# Nanobody design against a Phytophthora parasitica RxLR effector

The target is an RxLR effector protein, or possibly one domain of it, from the plant pathogen Phytophthora parasitica.

Target sequence: MRKRSYVRQKQQILQEFVTKAEEYRLNKWLTNGETTYDVWTKLKLEDIPIDELNQFPAFKTYVKYAQQFDDDAYRNWRAYDHPQMVGNSEKEMSVKLWLWAEHKRPDEYVRMALGLER

Starting nanobody: EVQLVESGGGLVQPGGSLRLSCAASGSISLVVESAWYRQAPGKGRELVAGINIFGDTKYADSVKGRFTISRDNAKNTLYLQMNSLRPEDTAVYYCAFGAWELSGFQLKTYWGQGTLVTVSS

The predicted pose of the binder on its target:
């Protein structure tokens, strides 16, 4: 095995492990009922200017979790009201509003998620 | 109702540059994405460039490396810097803001009336 080929193969294996570990962490947060704000706080995102967030791997982790959280909430939204404890951070609220627009969520769903009249 | 007003269009020679501006006539809160579209005669409206709240940009392949979208958050003004212009860039250019309307929390797209860009020898 050539030295360059061996190094590249090892890097691919490590990247796959990191990806699996991240998936496990995200799933654990979801099953533990962590809100998106809980994760926002754990990842220490509040003090980062909104136009710098994309430079931080922690923000990419947050977005993945928020997407999974929203997909889970959306799947059953007509059966149960699940207001998403929003309003603790104006910055996180802006991110969630962006996410709902990106996913083209119905206006009625977004009002339910915000705890507003449906 | 809030109105978007484009400016900076005009006639320019191939290889020239123009800077388009888009300003709101009122306050638009909760903007999540802004974009420039264009429509050439006899064609549909196509996306030229977009920018989201994080500063992530996207561009049509035909303008990559030549056009730059930017935004002044303090002035809520959207810009398009167009360099190395070509005759095929001739079109009416429209700005668009995607925003949650405060009344009723409905997602709405606000459109400008357009500004003409003509690239000709």
């Amino acid at each position: 095995m050539r030295k360059r080929s061996y190094v590249r193969q090892k890097q691919q294996i490590l990247q796959e492990f990191v990806t699996k570990a991240e998936e496990y962490r995200l799933n654990k947060w979801l099953t533990n009922g962590e809100t998106t704000y809980d994760v926002w706080t754990k990842l220490k995102l509040e003090d980062i200017p909104i136009d710098e967030l994309n430079q931080f791997p922690a923000f990419k982790t947050y977005v993945k979790y928020a997407q999974q959280f929203d997909d889970d909430a959306y799947r059953n939204w007509r059966a149960y009201d699940h207001p998403q404890m929003v309003g603790n951070s104006e910055k996180e609220m802006s991110v969630k509003l962006w996410l709902w627009a990106e996913h083209k969520r119905p206006d009625e769903y977004v009002r339910m998620a915000l705890g507003l009249e449906r | 109702e809030v109105q978007l007003v484009e400016s900076g269009g005009g006639l320019v020679q191939p290889g020239g540059s123009l800077r388009l501006s888009c300003a709101a006539s009122g306050s638009i809160s909760l903007v999540v994405e802004s974009a420039w579209y264009r429509q050439a005669p006899g064609k549909g409206r196509e996306l030229v460039a977009g920018i989201n709240i994080f500063g992530d940009t996207k561009y049509a392949d035909s303008v990559k490396g030549r056009f730059t979208i930017s935004r002044d958050n303090a002035k809520n003004t959207l810009y398009l810097q167009m360099n190395s212009l070509r005759p095929e860039d001739t079109a009416v250019y429209y700005c668009a803001f995607g925003a949650w309307e405060l009344s009723g929390f409905q997602l709405k797209t606000y459109w400008g009336q357009g500004t003409l860009v003509t690239v000709s020898s």

The site is mostly helical. It includes the target's hydrophobic Phe59, Val95, Leu97 and Trp98, along with polar residues such as Asn54, Asp107 and Arg111. Numbering is sequential along each chain and follows no antibody scheme. All structures and outcomes here are computed, not measured. Each trial modifies the working design, the best so far, and is compared with it.

## Trial 1

CDR3 phenylalanine 105 goes to valine. Of the two designs, the variant is the better predicted binder, and it becomes the working design. The ring lay against the target's Leu97, Arg111, Leu114 and Leu116. Valine keeps Arg111 and Leu114, loses the other two and adds Val110. A compact hydrophobic side chain may sit more easily against this helix.

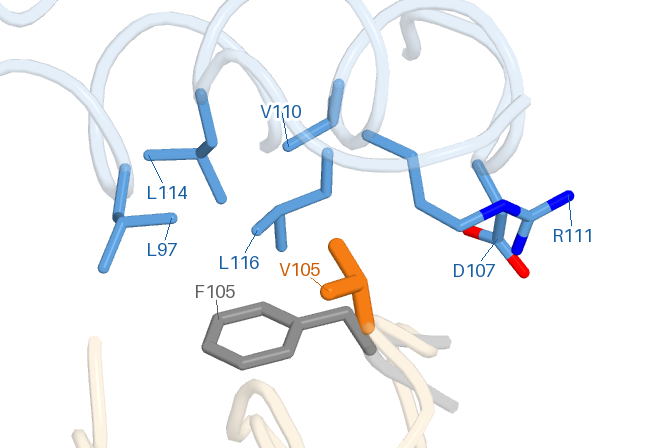
Phenylalanine 105 to valine, with the old side chain gray, the new one orange and target residues, including Val110, Arg111 and Leu114, blue. These views use one predicted model apiece and draw its polar contacts as dashes; the text follows the consensus of the predictions, so the two can differ.

## Trial 2

The swaps are leucine 30 to phenylalanine in CDR1, glycine 55 to leucine in CDR2 and glutamine 106 to arginine in CDR3. Predicted affinity improves, and all three carry forward. Leu30 reached only the target's Leu97, while Phe30 also covers Glu90 and Met93. Leu55 adds contact with the target's Asp51, and position 106 still just grazes Asp107. The ring's wider coverage plausibly helps, but no swap is isolated.

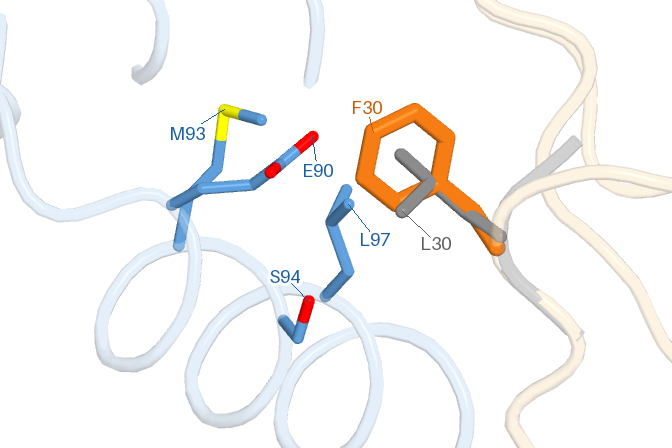
Leucine 30 to phenylalanine, with the target's Glu90, Met93 and Leu97.

## Trial 3

Isoleucine 53 goes to methionine and leucine 55 to asparagine in CDR2, and leucine 102 to valine in CDR3. This form is predicted to grip less tightly, so the working design stands. Met53 adds the target's Ser94 and Val95, but Asn55 only brushes Asp51 and Val102 loses its faint contacts. The binder's Phe30, Val32 and Val105 each shed a hydrophobic partner, which may outweigh the gains.

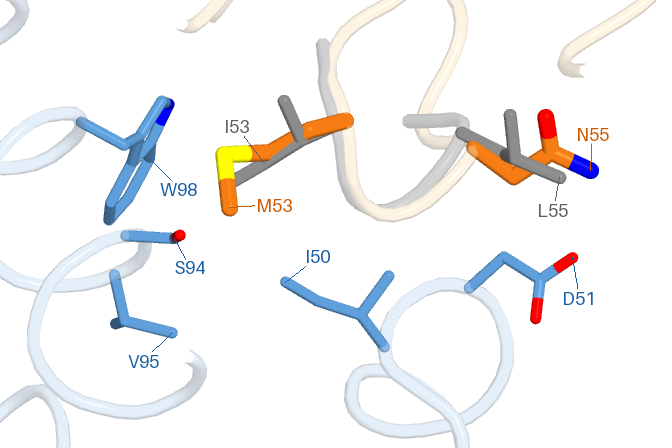
Isoleucine 53 to methionine and leucine 55 to asparagine, with the target's Ile50, Asp51 and Trp98.

## Trial 4

Leucine 55 goes to methionine, valine 105 to isoleucine and CDR3 leucine 107 to tyrosine. According to the prediction, the variant binds far worse, and it is dropped. The nanobody docks differently: position 105 moves from the target's Val110, Arg111 and Leu114 to Phe59, Val95 and Trp98. Position 107 leaves the target's Ala101 and Asp107 for Ile50 and Asp51, and Met55 has no steady partner. The bulkier CDR3 may not fit its former place.

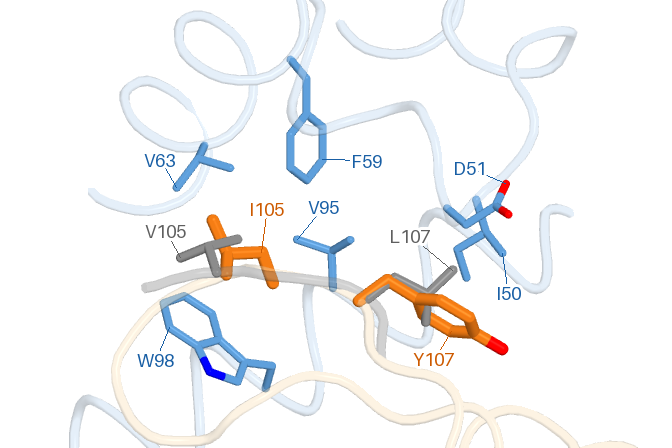
Valine 105 to isoleucine and leucine 107 to tyrosine, with the old binder laid onto the new pose near the target's Ile50, Phe59 and Trp98.

## Trial 5

Phenylalanine 30 goes to tyrosine, leucine 55 to glycine and arginine 106 to proline. The variant is a weaker predicted binder and is set aside. Tyr30 keeps only the target's Leu97, and Gly55 loses Asp51. The binder's Leu107 also loses its backbone hydrogen bond to the target's Asp107, perhaps because the neighboring proline constrains the loop.

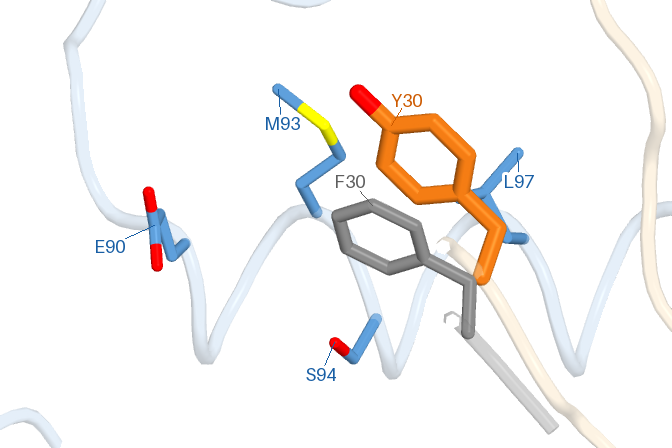
Phenylalanine 30 to tyrosine, with the target's Glu90, Met93 and Leu97.

## Trial 6

Phenylalanine 30 goes to glutamine and, in CDR2, asparagine 52 to lysine and phenylalanine 54 to tyrosine. The working design is by far the better predicted binder and stays. The variant has no reliable docking arrangement, so its contacts cannot be read. Phe54 had nestled among the target's Ile50, Phe59, Val95 and Trp98, where a hydroxyl may be unwelcome, though either other swap could be responsible.

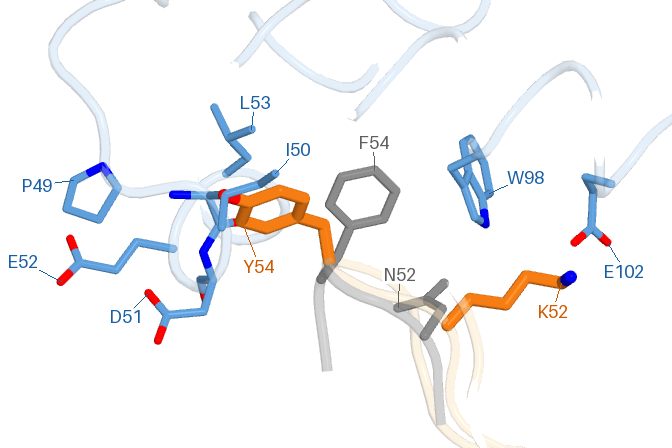
Phenylalanine 54 to tyrosine and asparagine 52 to lysine, laid onto the earlier pose near the target's Ile50, Leu53 and Trp98.

## Trial 7

Isoleucine 53 goes to leucine and, in CDR3, serine 103 to threonine and glycine 104 to proline. Predicted affinity rises, making this the working design. Leu53 keeps the target's Ile50 and Trp98 and adds Ser94, while the binder's framework Asn73 gains a hydrogen bond to Asp51. Thr103 and Pro104 make no steady contact. Position 104 loses its backbone bond to the target's Arg111, and Val105 loses Leu114. Closer CDR2 packing or a stiffer CDR3 could explain the gain.

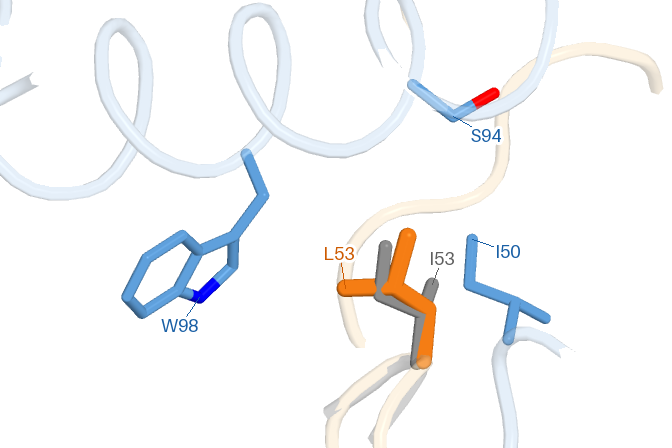
Isoleucine 53 to leucine, with the target's Ile50, Ser94 and Trp98.

## Trial 8

Phenylalanine 30 goes to isoleucine, phenylalanine 54 to leucine and CDR2 aspartate 56 to glycine. The modelled grip is much looser, and the swaps are discarded. Ile30 retains only the target's Leu97. Leu54 keeps Phe59 and Trp98 and adds Leu99, but loses Ile50, Leu53, Asn54 and Val95. Both binder hydrogen bonds to the target's Asn54 vanish, so packing and polar losses may combine.

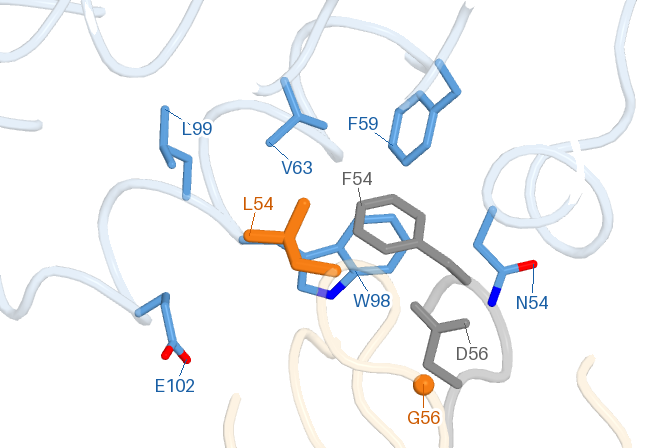
Phenylalanine 54 to leucine and aspartate 56 to glycine, with the old binder laid onto the new pose near the target's Asn54, Phe59 and Trp98.

## Trial 9

Aspartate 56 goes to serine. The prediction has it binding about as well as the working design, which keeps aspartate. Serine still hydrogen-bonds to the target's Asn54, suggesting that the charge is unnecessary. The bonds from the binder's Phe54 backbone and Asn73 disappear at little apparent cost.

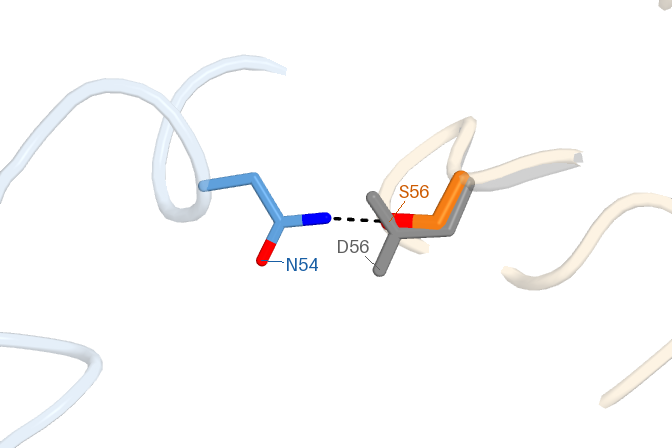
Aspartate 56 to serine, with the target's Asn54.

## Trial 10

Phenylalanine 30 goes to tryptophan, phenylalanine 54 to lysine and CDR3 tryptophan 100 to phenylalanine. The variant is a far weaker predicted binder and is not kept. No pose emerges with confidence. Lysine would put a charge in a hydrophobic pocket, and Phe100 lacks the ring NH with which tryptophan can bond to the target's Leu97 backbone. Either might contribute, as might the bulk of Trp30.

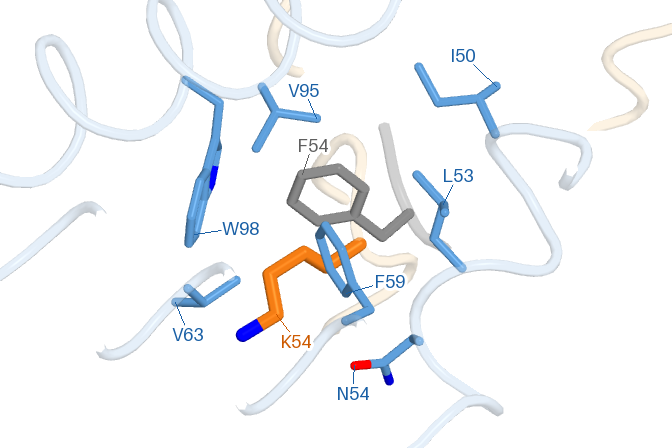
Phenylalanine 54 to lysine, with the target's Phe59, Val95 and Trp98.

## Trial 11

Asparagine 52 goes to glycine, phenylalanine 54 to glutamate and aspartate 56 to serine. The prediction strongly favors the working design, which stays. Glu54 still meets the target's Asn54, Phe59 and Trp98 but loses Ile50, Leu53 and Val95. Neither Gly52 nor Ser56 holds a steady contact. Since Ser56 alone was tolerated, suspicion falls on Gly52 and on a carboxylate among nonpolar residues.

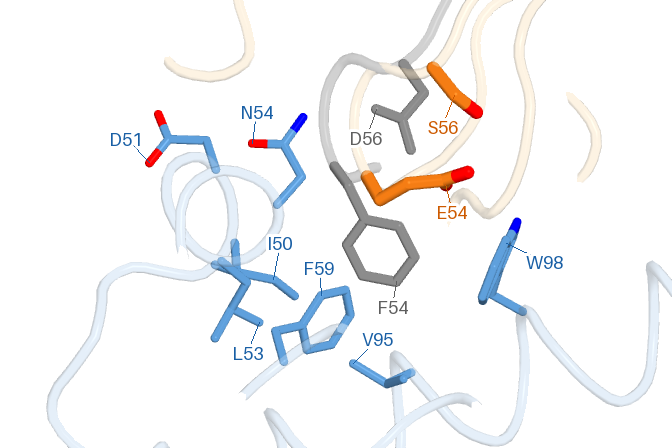
Phenylalanine 54 to glutamate and aspartate 56 to serine, with the target's Asn54, Phe59 and Trp98.

## Trial 12

Asparagine 52 goes to leucine. Predicted affinity falls sharply, and asparagine stays. Asn52 only skimmed the target's Trp98 and leucine has no steady partner, so direct contacts do not explain the loss. Other contacts shift, with the binder's Leu53 leaving Ile50 and Val32 trading Leu97 for Ala101. Asn52 may therefore help shape CDR2.

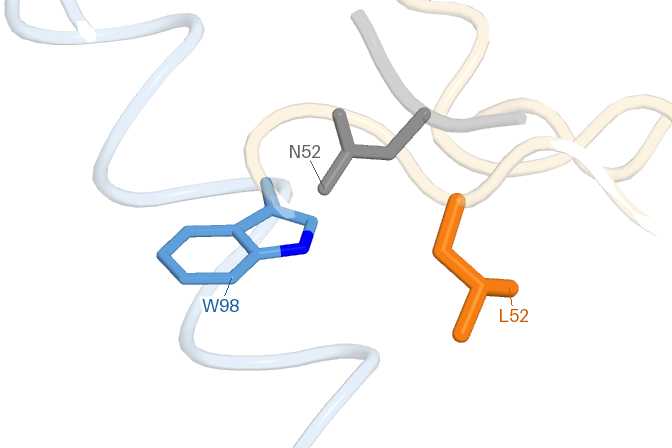
Asparagine 52 to leucine, with the target's Trp98.

## Trial 13

CDR1 valine 32 goes to isoleucine, leucine 55 to glycine and CDR3 lysine 108 to arginine. This form is predicted to grip about as tightly, and the working design is unchanged. Ile32 rests on the target's Leu97 and Trp98 as valine did, and position 108 has no steady contact either way. Gly55 gives up the target's Asp51, so that contact seems dispensable unless another swap compensates.

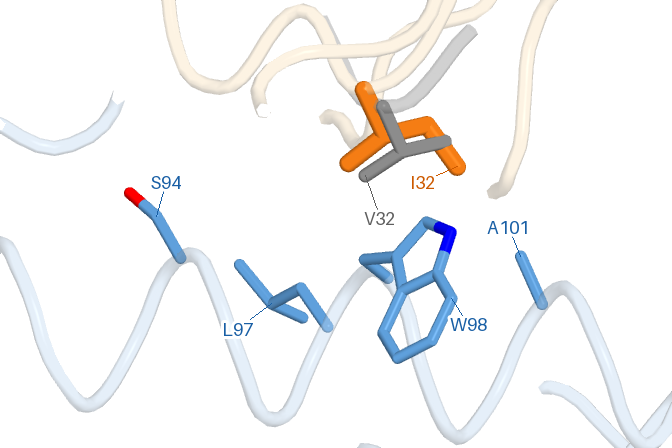
Valine 32 to isoleucine, with the target's Leu97 and Trp98.

## Trial 14

Phenylalanine 30 goes to glycine, leucine 53 to phenylalanine and aspartate 56 to glycine. The variant is predicted to bind far worse and is dropped. Gly30 loses all steady contact, and Gly56 cannot keep the side-chain bond to the target's Asn54. Phe53 gains the target's Val95 while the binder's Phe54 loses both Val95 and Ile50, suggesting that the adjacent rings compete.

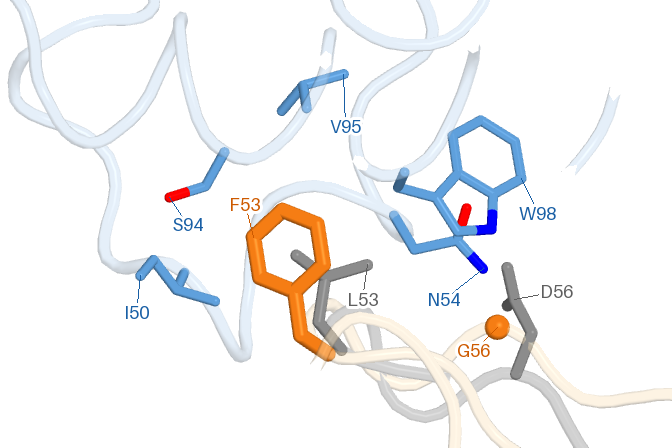
Leucine 53 to phenylalanine and aspartate 56 to glycine, with the target's Ile50, Asn54, Val95 and Trp98.

## Trial 15

Asparagine 52 and phenylalanine 54 both go to valine, and leucine 107 to asparagine. The result is a much weaker predicted binder, and none carries forward. Val52 now packs against the target's Trp98, but Val54 no longer reaches Ile50, Leu53 or Asn54. Asn107 keeps the backbone bond to the target's Asp107 but loses Ala101. Reduced packing and a disturbed CDR2 are both plausible causes.

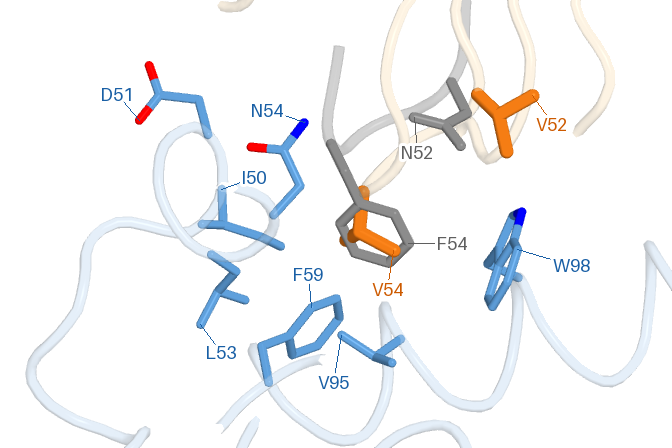
Phenylalanine 54 and asparagine 52 to valine, with the target's Phe59, Val95 and Trp98.

## Trial 16

Phenylalanine 30 goes to valine, phenylalanine 54 to leucine and leucine 55 to glycine. Of the two, the working design is the better predicted binder and is retained. Val30 touches the target's Ser94 and Leu97 but misses Glu90 and Met93. Leu54 loses the target's Ile50, Leu53 and Val95, and Gly55 loses Asp51. Because Gly55 was tolerated in trial 13, the missing rings are the likelier cause.

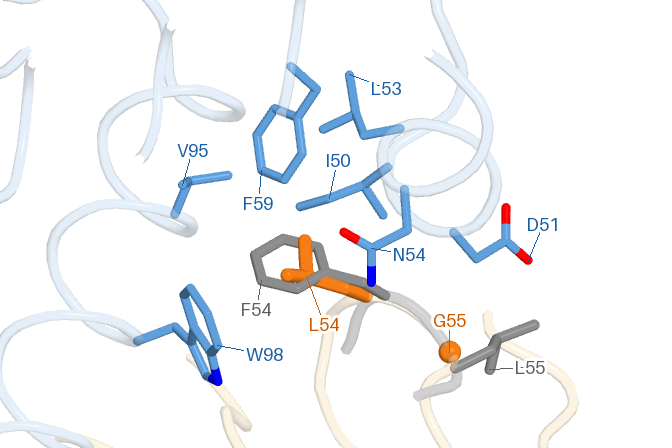
Phenylalanine 54 to leucine and leucine 55 to glycine, with the target's Ile50, Asp51, Phe59 and Trp98.

## What this target wants

The best design comes from trial 7 and carries the swaps of trials 1, 2 and 7. It is predicted to bind far better than the start, with a confidently modelled interface.

Final nanobody: EVQLVESGGGLVQPGGSLRLSCAASGSISFVVESAWYRQAPGKGRELVAGINLFLDTKYADSVKGRFTISRDNAKNTLYLQMNSLRPEDTAVYYCAFGAWELTPVRLKTYWGQGTLVTVSS

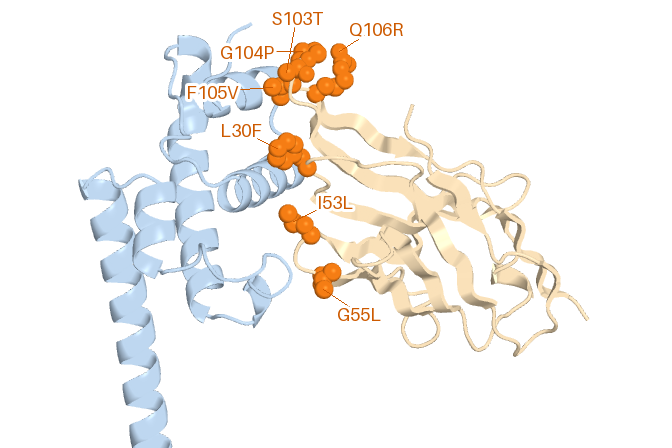
The final complex, with the target pale blue, the binder pale orange and side chains that differ from the start as orange spheres.

The predictions favor phenylalanine at binder position 54, among the target's Ile50, Leu53, Phe59, Val95 and Trp98, and at 30, across Glu90, Met93 and Leu97. Every replacement of either fares worse, though always alongside other swaps. Medium-sized aliphatic side chains at 32 and 53 suit the surface around the target's Trp98.

In CDR3, the favored arrangement has Trp100 bonding to the target's Leu97 backbone, a compact Val105 against Val110 and Arg111, and Leu107 on Ala101 with a backbone bond to Asp107. In CDR2, the predictions favor keeping Asn52 despite its slight contact, and aspartate or serine at 56 to bond with the target's Asn54. Position 55 appears more forgiving.

They argue against leucine at 52 and, less certainly, against charged or smaller side chains at 54, glycine at 56, and enlarging 105 and 107 together.